Fitting a minibinder to cyclic pyranopterin monophosphate synthase

A surface that mixes hydrocarbon with charged and polar groups poses a double problem. A binder has to cover the nonpolar side chains while compensating any polar group that it takes out of water. This site on cyclic pyranopterin monophosphate synthase is such a surface: a helix bearing isoleucines, glutamines and a lysine, flanked by a loop and a strand. All structures and outcomes here are computational predictions rather than experimental measurements.

Target sequence: MSNFTHINKDNNPKMVDVSDKKTTKRTATAKATLFLGKEILSHFTNDELITKKGPVFQTAIIAGIQGVKKTSELIPMCHPLLINGVDVDIKIADSETIEVFCKVTIEGKTGVEMEALTGVNITCLTIYDMCKSISQEIVIKEVRLLEKTGGKSDIKNG

Starting binder, a helical protein of 93 residues: SGLMDKLYPAYRLFRDALRAGDEDLMRAVSRLIYVIVQNLDEDEGRELRRVLEDAGVDPDELERIAREGSEQEMLEFNERNAVAIYEEMARRR

Modelled complex:
């Protein structure tokens, strides 16, 4: 007999009630790998590319921060959270590839892994949008959770 | 203009972040403004000077910050002036 115990007795989806959980420091870090290719990356100077739309990395960082803070508007089962610790970092990994990191820190009762994952995705999409006129070969290759701390169980994935 | 396409949205975001008390976003948007201003061409720089003058904001202060100042000085400049700059840019649209 299959057991679908995560549905309330009215047989409807229900968000988890967190009123009894302790407020703790919780963190999550996500990573994305983005292939840009040599043509795009050869135009970078001082770890930034200036386009007619503005600086690519600085604009994408803002978009990532906004994405983190708007996660509950987009992901239906995520709780609204007051998020006050967002760090988006972008590193050039080689001549064709960049890595995007988003770390989210909260004092709260729920994990923030979805917020971190949203942050890296929106950062990548913004870089994609700003660079697509230079190359049609941009690929968001991998998005993953690297670390989650402060909840019932911690995770490290790399 | 190229100036308005880049800088008007940035000042709009800064004004909104300032009103919300969102310090993370204020710092990030102020850094974006700092990088934009450092990379203006000569025509864009002259246009920005006119906007600042019409907004009652000291253009020499912003030019100094962009040339030799710090990100913290830019944040403080924007905290004082962003609403006036935004309103003048909005009037010109």
């Amino acid at each position: 007999m299959s057991n679908f115990t995560h549905i309330n007795k009215d047989n409807n989806p229900k968000m988890v009630d967190v009123s009894d959980k302790k407020t703790t420091k919780r963190t999550a870090t996500a990573k994305a790998t983005l292939f840009l290719g040599k043509e795009i990356l050869s135009h970078f100077t001082n770890d930034e590319l200036i386009t007619k739309k503005g600086p690519v990395f600085q604009t994408a960082i803002i978009a990532g921060i906004q994405g983190v803070k708007k996660t509950s508007e987009l992901i239906p089962m995520c709780h609204p959270l007051l998020i006050n610790g967002v760090d988006v970092d972008i590193k050039i990994a080689d001549s064709e590839t960049i890595e995007v990191f988003c770390k989210v820190t909260i004092e709260g009762k729920t994990g923030v892994e979805m917020e971190a994952l949203t942050g890296v995705n929106i950062t990548c999409l913004t870089i994609y949008d700003m660079c697509k006129s230079i190359s049609q070969e941009i690929v968001i290759k991998e998005v993953r959770l690297l670390e989650k701390t402060g909840g019932k169980s911690d995770i490290k994935n790399g | 203009s190229g100036l308005m396409d880049k800088l008007y949205p940035a000042y709009r975001l800064f004004r909104d972040a300032l009103r919300a008390g969102d310090e993370d976003l204020m710092r990030a948007v102020s850094r974006l403004i700092y990088v934009i201003v450092q990379n203006l061409d000569e025509d864009e720089g002259r246009e920005l000077r006119r906007v600042l003058e019409d907004a009652g904001v000291d253009p020499d202060e912003l030019e100094r910050i962009a040339r030799e100042g710090s990100e913290q000085e830019m944040l403080e400049f924007n905290e004082r002036n962003a609403v006036a700059i935004y309103e003048e840019m909005a009037r010109r649209r």

In the starting model, binder helix 2 supplies most of the interface. Its Val29, Leu32, Val35 and Ile36 cover a patch formed by target Pro55, Gln58 and Ile62, while its Arg31 hydrogen bonds to target Gln58 and its Asn39 meets target Ile50. Binder Asp22 and Asp24 form salt bridges with target Lys69, and binder Lys6 lies against the target loop at Lys53 and Gly54. Each mutant is made from the running best and compared with it.

The mutant A28V ranks lower than the starting design. Binder Ala28, in helix 2, only grazes target Ile62 and Ile65, and with valine the calculation finds no reliable binding arrangement. A branched side chain may be too bulky here, or less suited to the helix. Alanine stays.

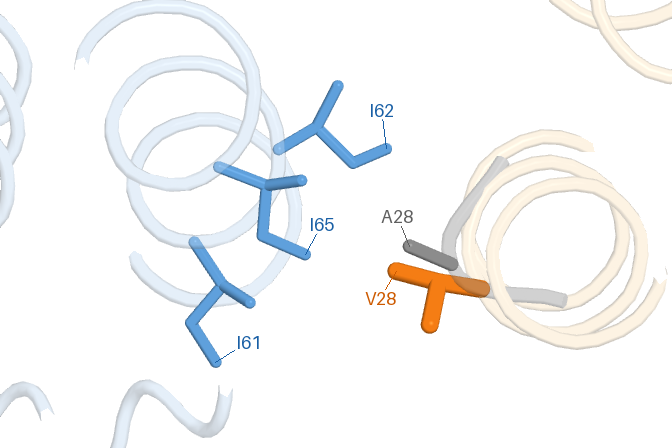
A28V beside target Ile61, Ile62 and Ile65, with the old side chain in gray, the new one in orange and target residues in blue. Throughout, dashed lines are the polar contacts of just the one model drawn; the text goes by what most predictions agree on, which may be fewer bonds.

D24K is disfavored by the calculation. Binder Asp24, near the start of helix 2, pairs with target Lys69, whereas the lysine mutant cannot be placed with confidence. The likely cause is that an attraction between opposite charges becomes a repulsion. The starting design remains the running best.

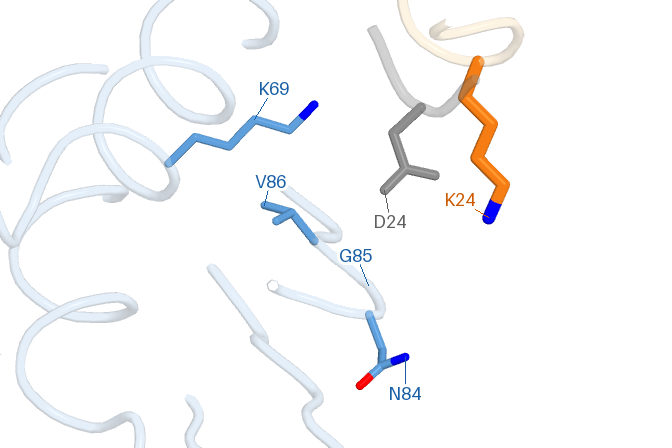
D24K with target Lys69, Asn84, Gly85 and Val86.

P9K ranks higher and becomes the running best. Neither residue at this position in binder helix 1 makes lasting contact with the target. Elsewhere, however, binder Leu3, Asp22 and Leu25 gain packing against target Ile50, Lys69 and Ile65, respectively. Proline lacks the amide hydrogen used in helical hydrogen bonding, so replacing it may make the helix more regular and help the binder settle.

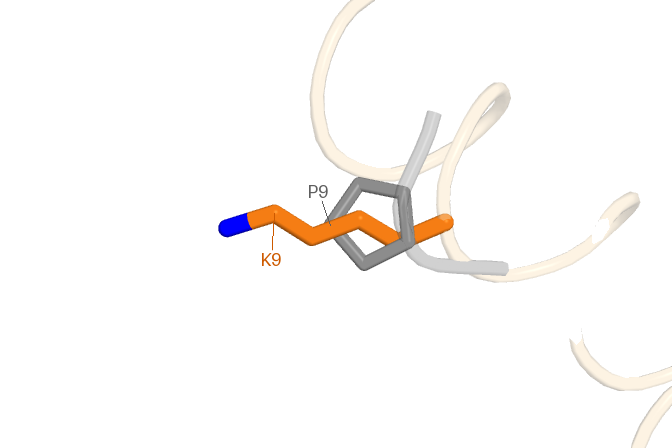
P9K, with no target residue near enough to be drawn.

A10M is predicted to be severely damaging to this running best. Binder Ala10, in helix 1, has no persistent target partner, and the methionine mutant yields no dependable model of the complex. Lost contacts at this position cannot explain the result, although the longer side chain might crowd its present neighbors. The substitution is set aside.

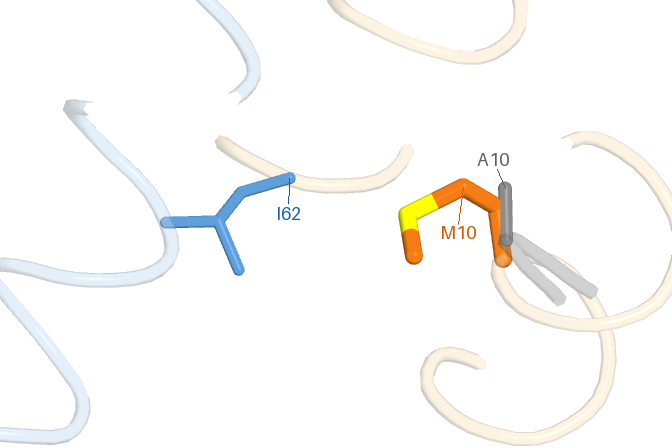
A10M with target Ile62.

R31E ranks far lower. Binder Arg31, in helix 2, rests against target Gln58, and with glutamate the binding geometry becomes uncertain. Shortening the side chain and reversing its charge may both remove that packing and upset the local electrostatics. Arginine is retained.

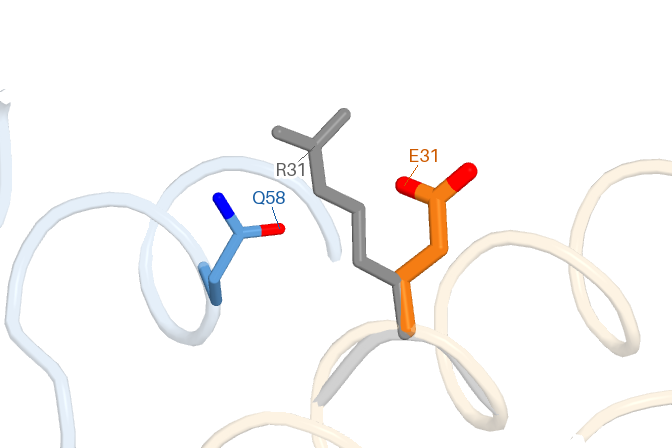
R31E with target Gln58, the mutant superimposed on the earlier design's pose.

By the score, V29M is greatly inferior. Binder Val29, in helix 2, sits against target Ile62, but no convincing complex emerges with methionine. Both side chains are nonpolar, which suggests that size and shape matter here in addition to hydrophobicity. The running best keeps valine.

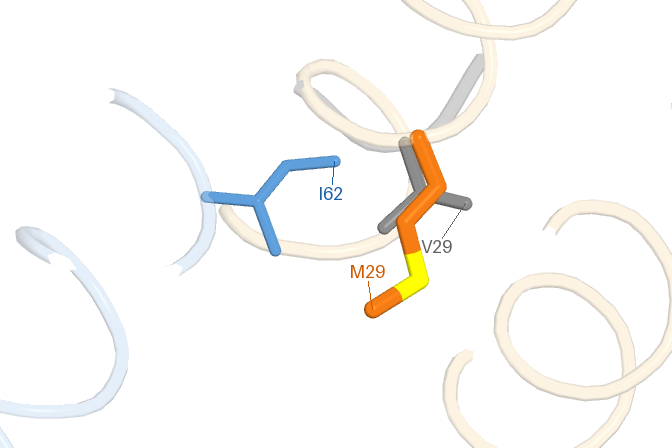
V29M with target Ile62.

The calculation disfavors D22Y. From the loop before helix 2, binder Asp22 both packs against target Lys69 and pairs with its charge. Tyrosine holds no consistent contact, and the binder adopts a different orientation. The aspartate, which is kept, therefore seems to help position the binder.

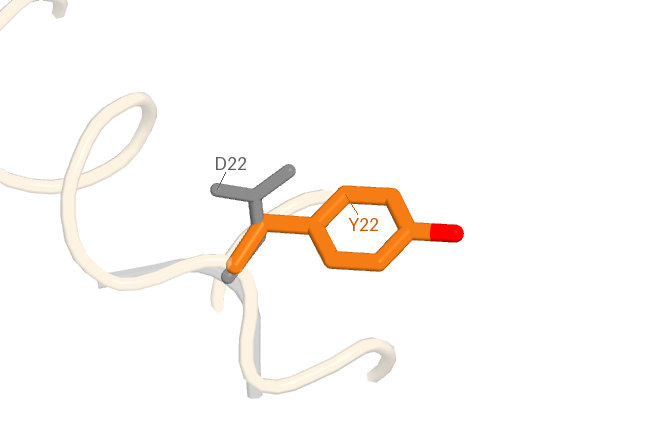
D22Y, with the old binder superimposed on the new pose and no target residue within drawing range.

K6Y/D24L/V29S/L32Q ranks lower and is not carried forward. Binder Tyr6 hydrogen bonds to the backbone of target Lys53 and covers more of that loop. Binder Leu24 still touches target Gly85, but lacks the aspartate's salt bridge to Lys69 and hydrogen bond to the Val86 backbone. Binder Ser29 scarcely reaches target Ile62, and binder Gln32 trades packing on target Pro55 for a hydrogen bond to Thr59. Other contacts shift as well. The new hydrogen bonds may not repay the lost charge pairing and nonpolar packing, but no single substitution can be blamed.

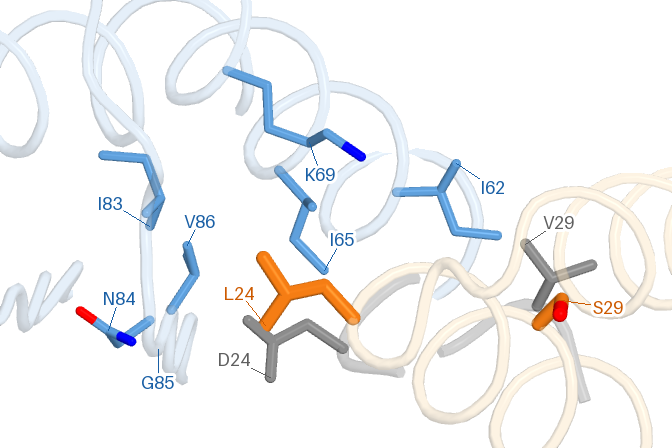
D24L and V29S with target Ile62, Ile65, Lys69, Ile83, Asn84, Gly85 and Val86.

L3F/D22N/L32K/V35L is strongly disfavored. In the running best, binder Leu3 meets target Ile50, binder Asp22 pairs with target Lys69, and binder Leu32 and Val35 cover the patch around target Pro55. The mutant has no trustworthy placement. Burying a lysine in that patch and neutralizing the aspartate are plausible costs, although the four effects cannot be separated. All four substitutions are dropped.

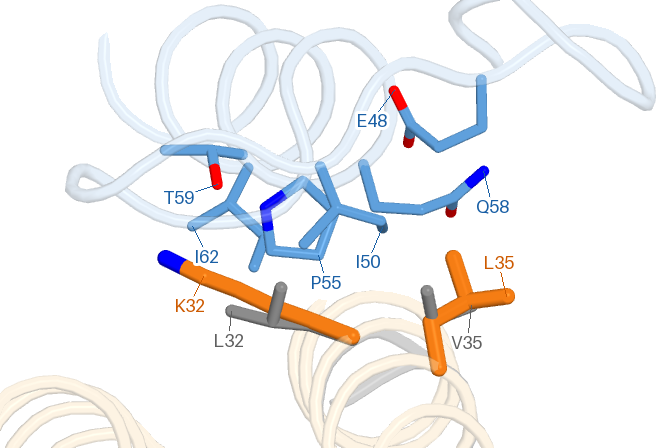
L32K and V35L, superimposed on the earlier design's pose, with target Glu48, Ile50, Pro55, Gln58, Thr59 and Ile62.

L32Y/V35I/I36T/V51I is superior by the score, and all four substitutions enter the running best. Binder Tyr32 keeps the leucine's contacts with target Pro55, Gln58 and Ile62 and extends to Thr59. Binder Ile35 keeps the valine's partners, Thr36 only brushes target Pro55, and Ile51, in binder helix 3, remains outside the interface. Binder Leu25 loses its packing against target Ile65 and Gln66. The broad aromatic ring may cover the patch more fully, but this comparison supports only the set as a whole.

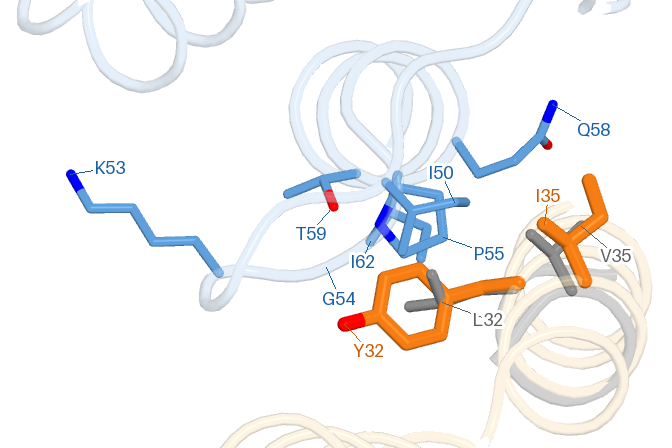
L32Y and V35I with target Ile50, Lys53, Gly54, Pro55, Gln58, Thr59 and Ile62.

E71N is predicted to be advantageous and is carried forward. It removes a negative charge from binder helix 5, at a position where neither glutamate nor asparagine steadily engages the target. The contacts do not explain the gain.

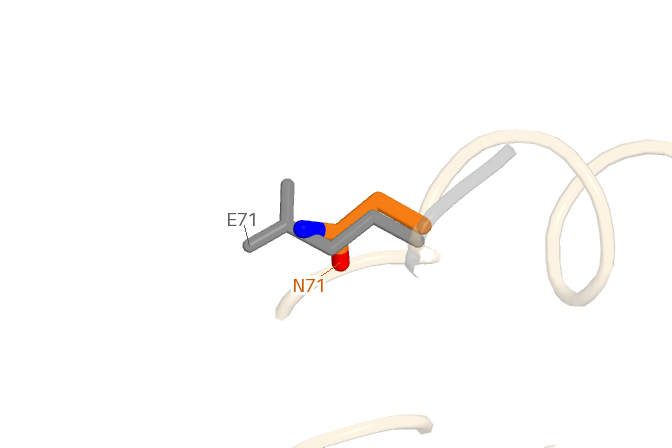
E71N, with no target residue close enough to appear.

K6W/D24W/R31S ranks far below the running best and is discarded. Binder Trp6 adds a hydrogen bond to the backbone of target Lys52. Binder Ser31 still hydrogen bonds to target Gln58, but without the arginine's packing. Binder Trp24 lies along target Gly85, Val86 and Asp87, giving up the salt bridge to Lys69 and the hydrogen bonds to the strand backbone. Although the effects are mixed together, every mutant that replaces Asp24 has ranked lower, suggesting that bulk is a poor substitute for its carboxylate.

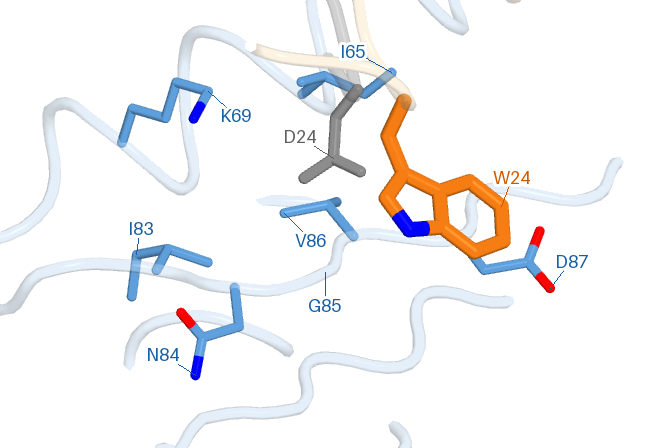
D24W with target Ile65, Lys69, Ile83, Asn84, Gly85, Val86 and Asp87.

Y32L is inferior by the score. Leucine at this helix 2 position still meets target Pro55, Gln58 and Ile62, but does not reach Thr59. This reversal isolates one member of the earlier set and shows that the calculation prefers tyrosine in its own right, probably for its wider coverage. Binder Tyr32 stays.

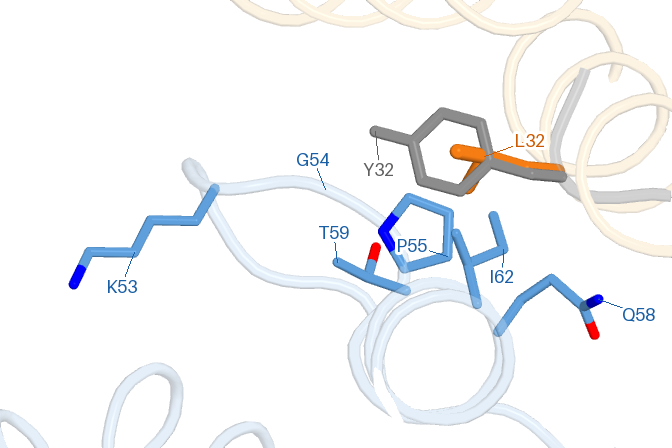
Y32L with target Lys53, Gly54, Pro55, Gln58, Thr59 and Ile62.

A10M, made on the present running best, ranks higher and is kept. Binder Met10 lightly touches target Ile62, where alanine had no steady contact, and binder Tyr32 gains a hydrogen bond to the backbone of target Lys53 and packing against Gly54. The same substitution was strongly disfavored before L32Y/V35I/I36T/V51I and E71N were present, so methionine is not simply too large for the position. It may now help to orient the tyrosine. The predicted value of a substitution can depend on the sequence that receives it.

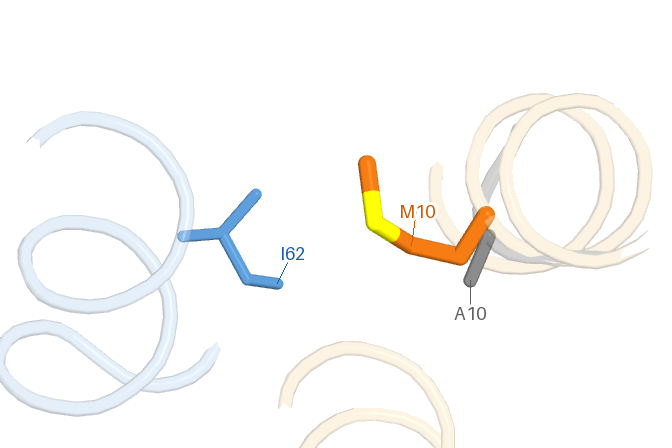
A10M beside target Ile62.

K6Q/E23R/A66V is favored by the calculation and becomes the running best. Binder Gln6 rests against target Lys53 as the lysine did. Binder positions 23 and 66, in helices 2 and 4, have no regular target partner before or after, and binder Tyr32 loses its packing on target Gly54. Removing a positive charge beside a target lysine could ease repulsion, but the contacts show no clear cause and no substitution is isolated.

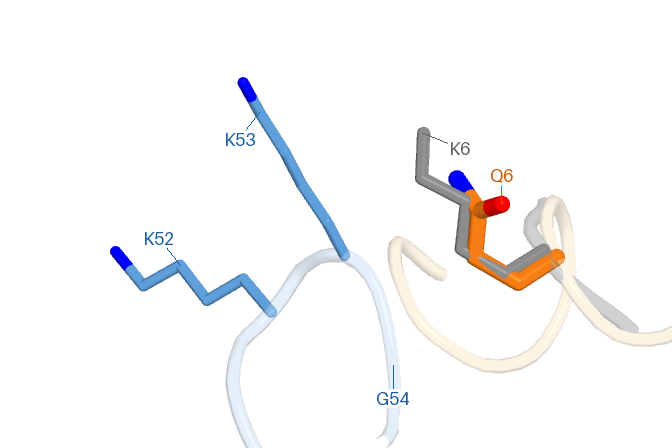
K6Q with target Lys52, Lys53 and Gly54.

Q6E/Y32N/T36I/N78L ranks lower and is not adopted. Binder Glu6 stays against target Lys53, binder Ile36 and Leu3 regain packing on target Pro55 and Ile50, respectively, and position 78, in binder helix 5, remains without a steady partner. Binder Asn32 hydrogen bonds to target Thr59 but loses the tyrosine's bond to the Lys53 backbone. Loss of the ring is a reasonable explanation, consistent with Y32L, although the other substitutions may contribute.

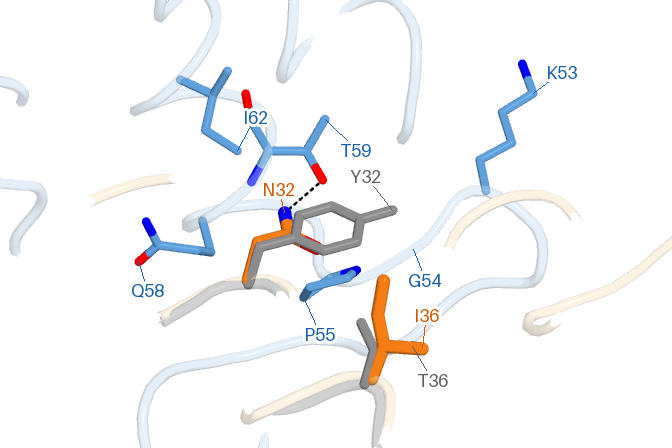
Y32N and T36I with target Lys53, Gly54, Pro55, Gln58, Thr59 and Ile62.

The best design overall carries K6Q/P9K/A10M/E23R/L32Y/V35I/I36T/V51I/A66V/E71N. It ranks far higher than the starting design, and its interface is predicted with confidence.

Final sequence: SGLMDQLYKMYRLFRDALRAGDRDLMRAVSRYIYITVQNLDEDEGRELRRILEDAGVDPDELERIVREGSNQEMLEFNERNAVAIYEEMARRR

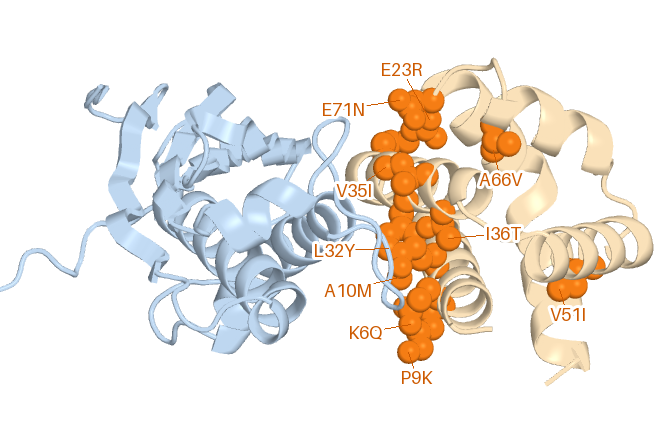
The whole final complex, with the target in pale blue, the binder in pale orange and side chains that differ from the start as orange spheres.

Against this target, the predictions favor a binder helix laid across target Pro55, Gln58, Thr59 and Ile62, with carboxylates at one end. Binder Asp22 and Asp24 pair with target Lys69, and Asp24 also hydrogen bonds to the neighboring target strand. Along the binder helix, the preferred pattern is a small residue at position 28, a compact nonpolar one at 29, arginine at 31 and tyrosine at 32, with Leu25, Ile35 and Asn39 extending the packing. In binder helix 1, lysine is favored over proline at position 9, and methionine at 10 is favored only in the later background that includes Tyr32. The predictions argue against replacing either aspartate, enlarging positions 28 or 29, reversing the charge at 31, or exchanging the ring at 32 for a smaller side chain.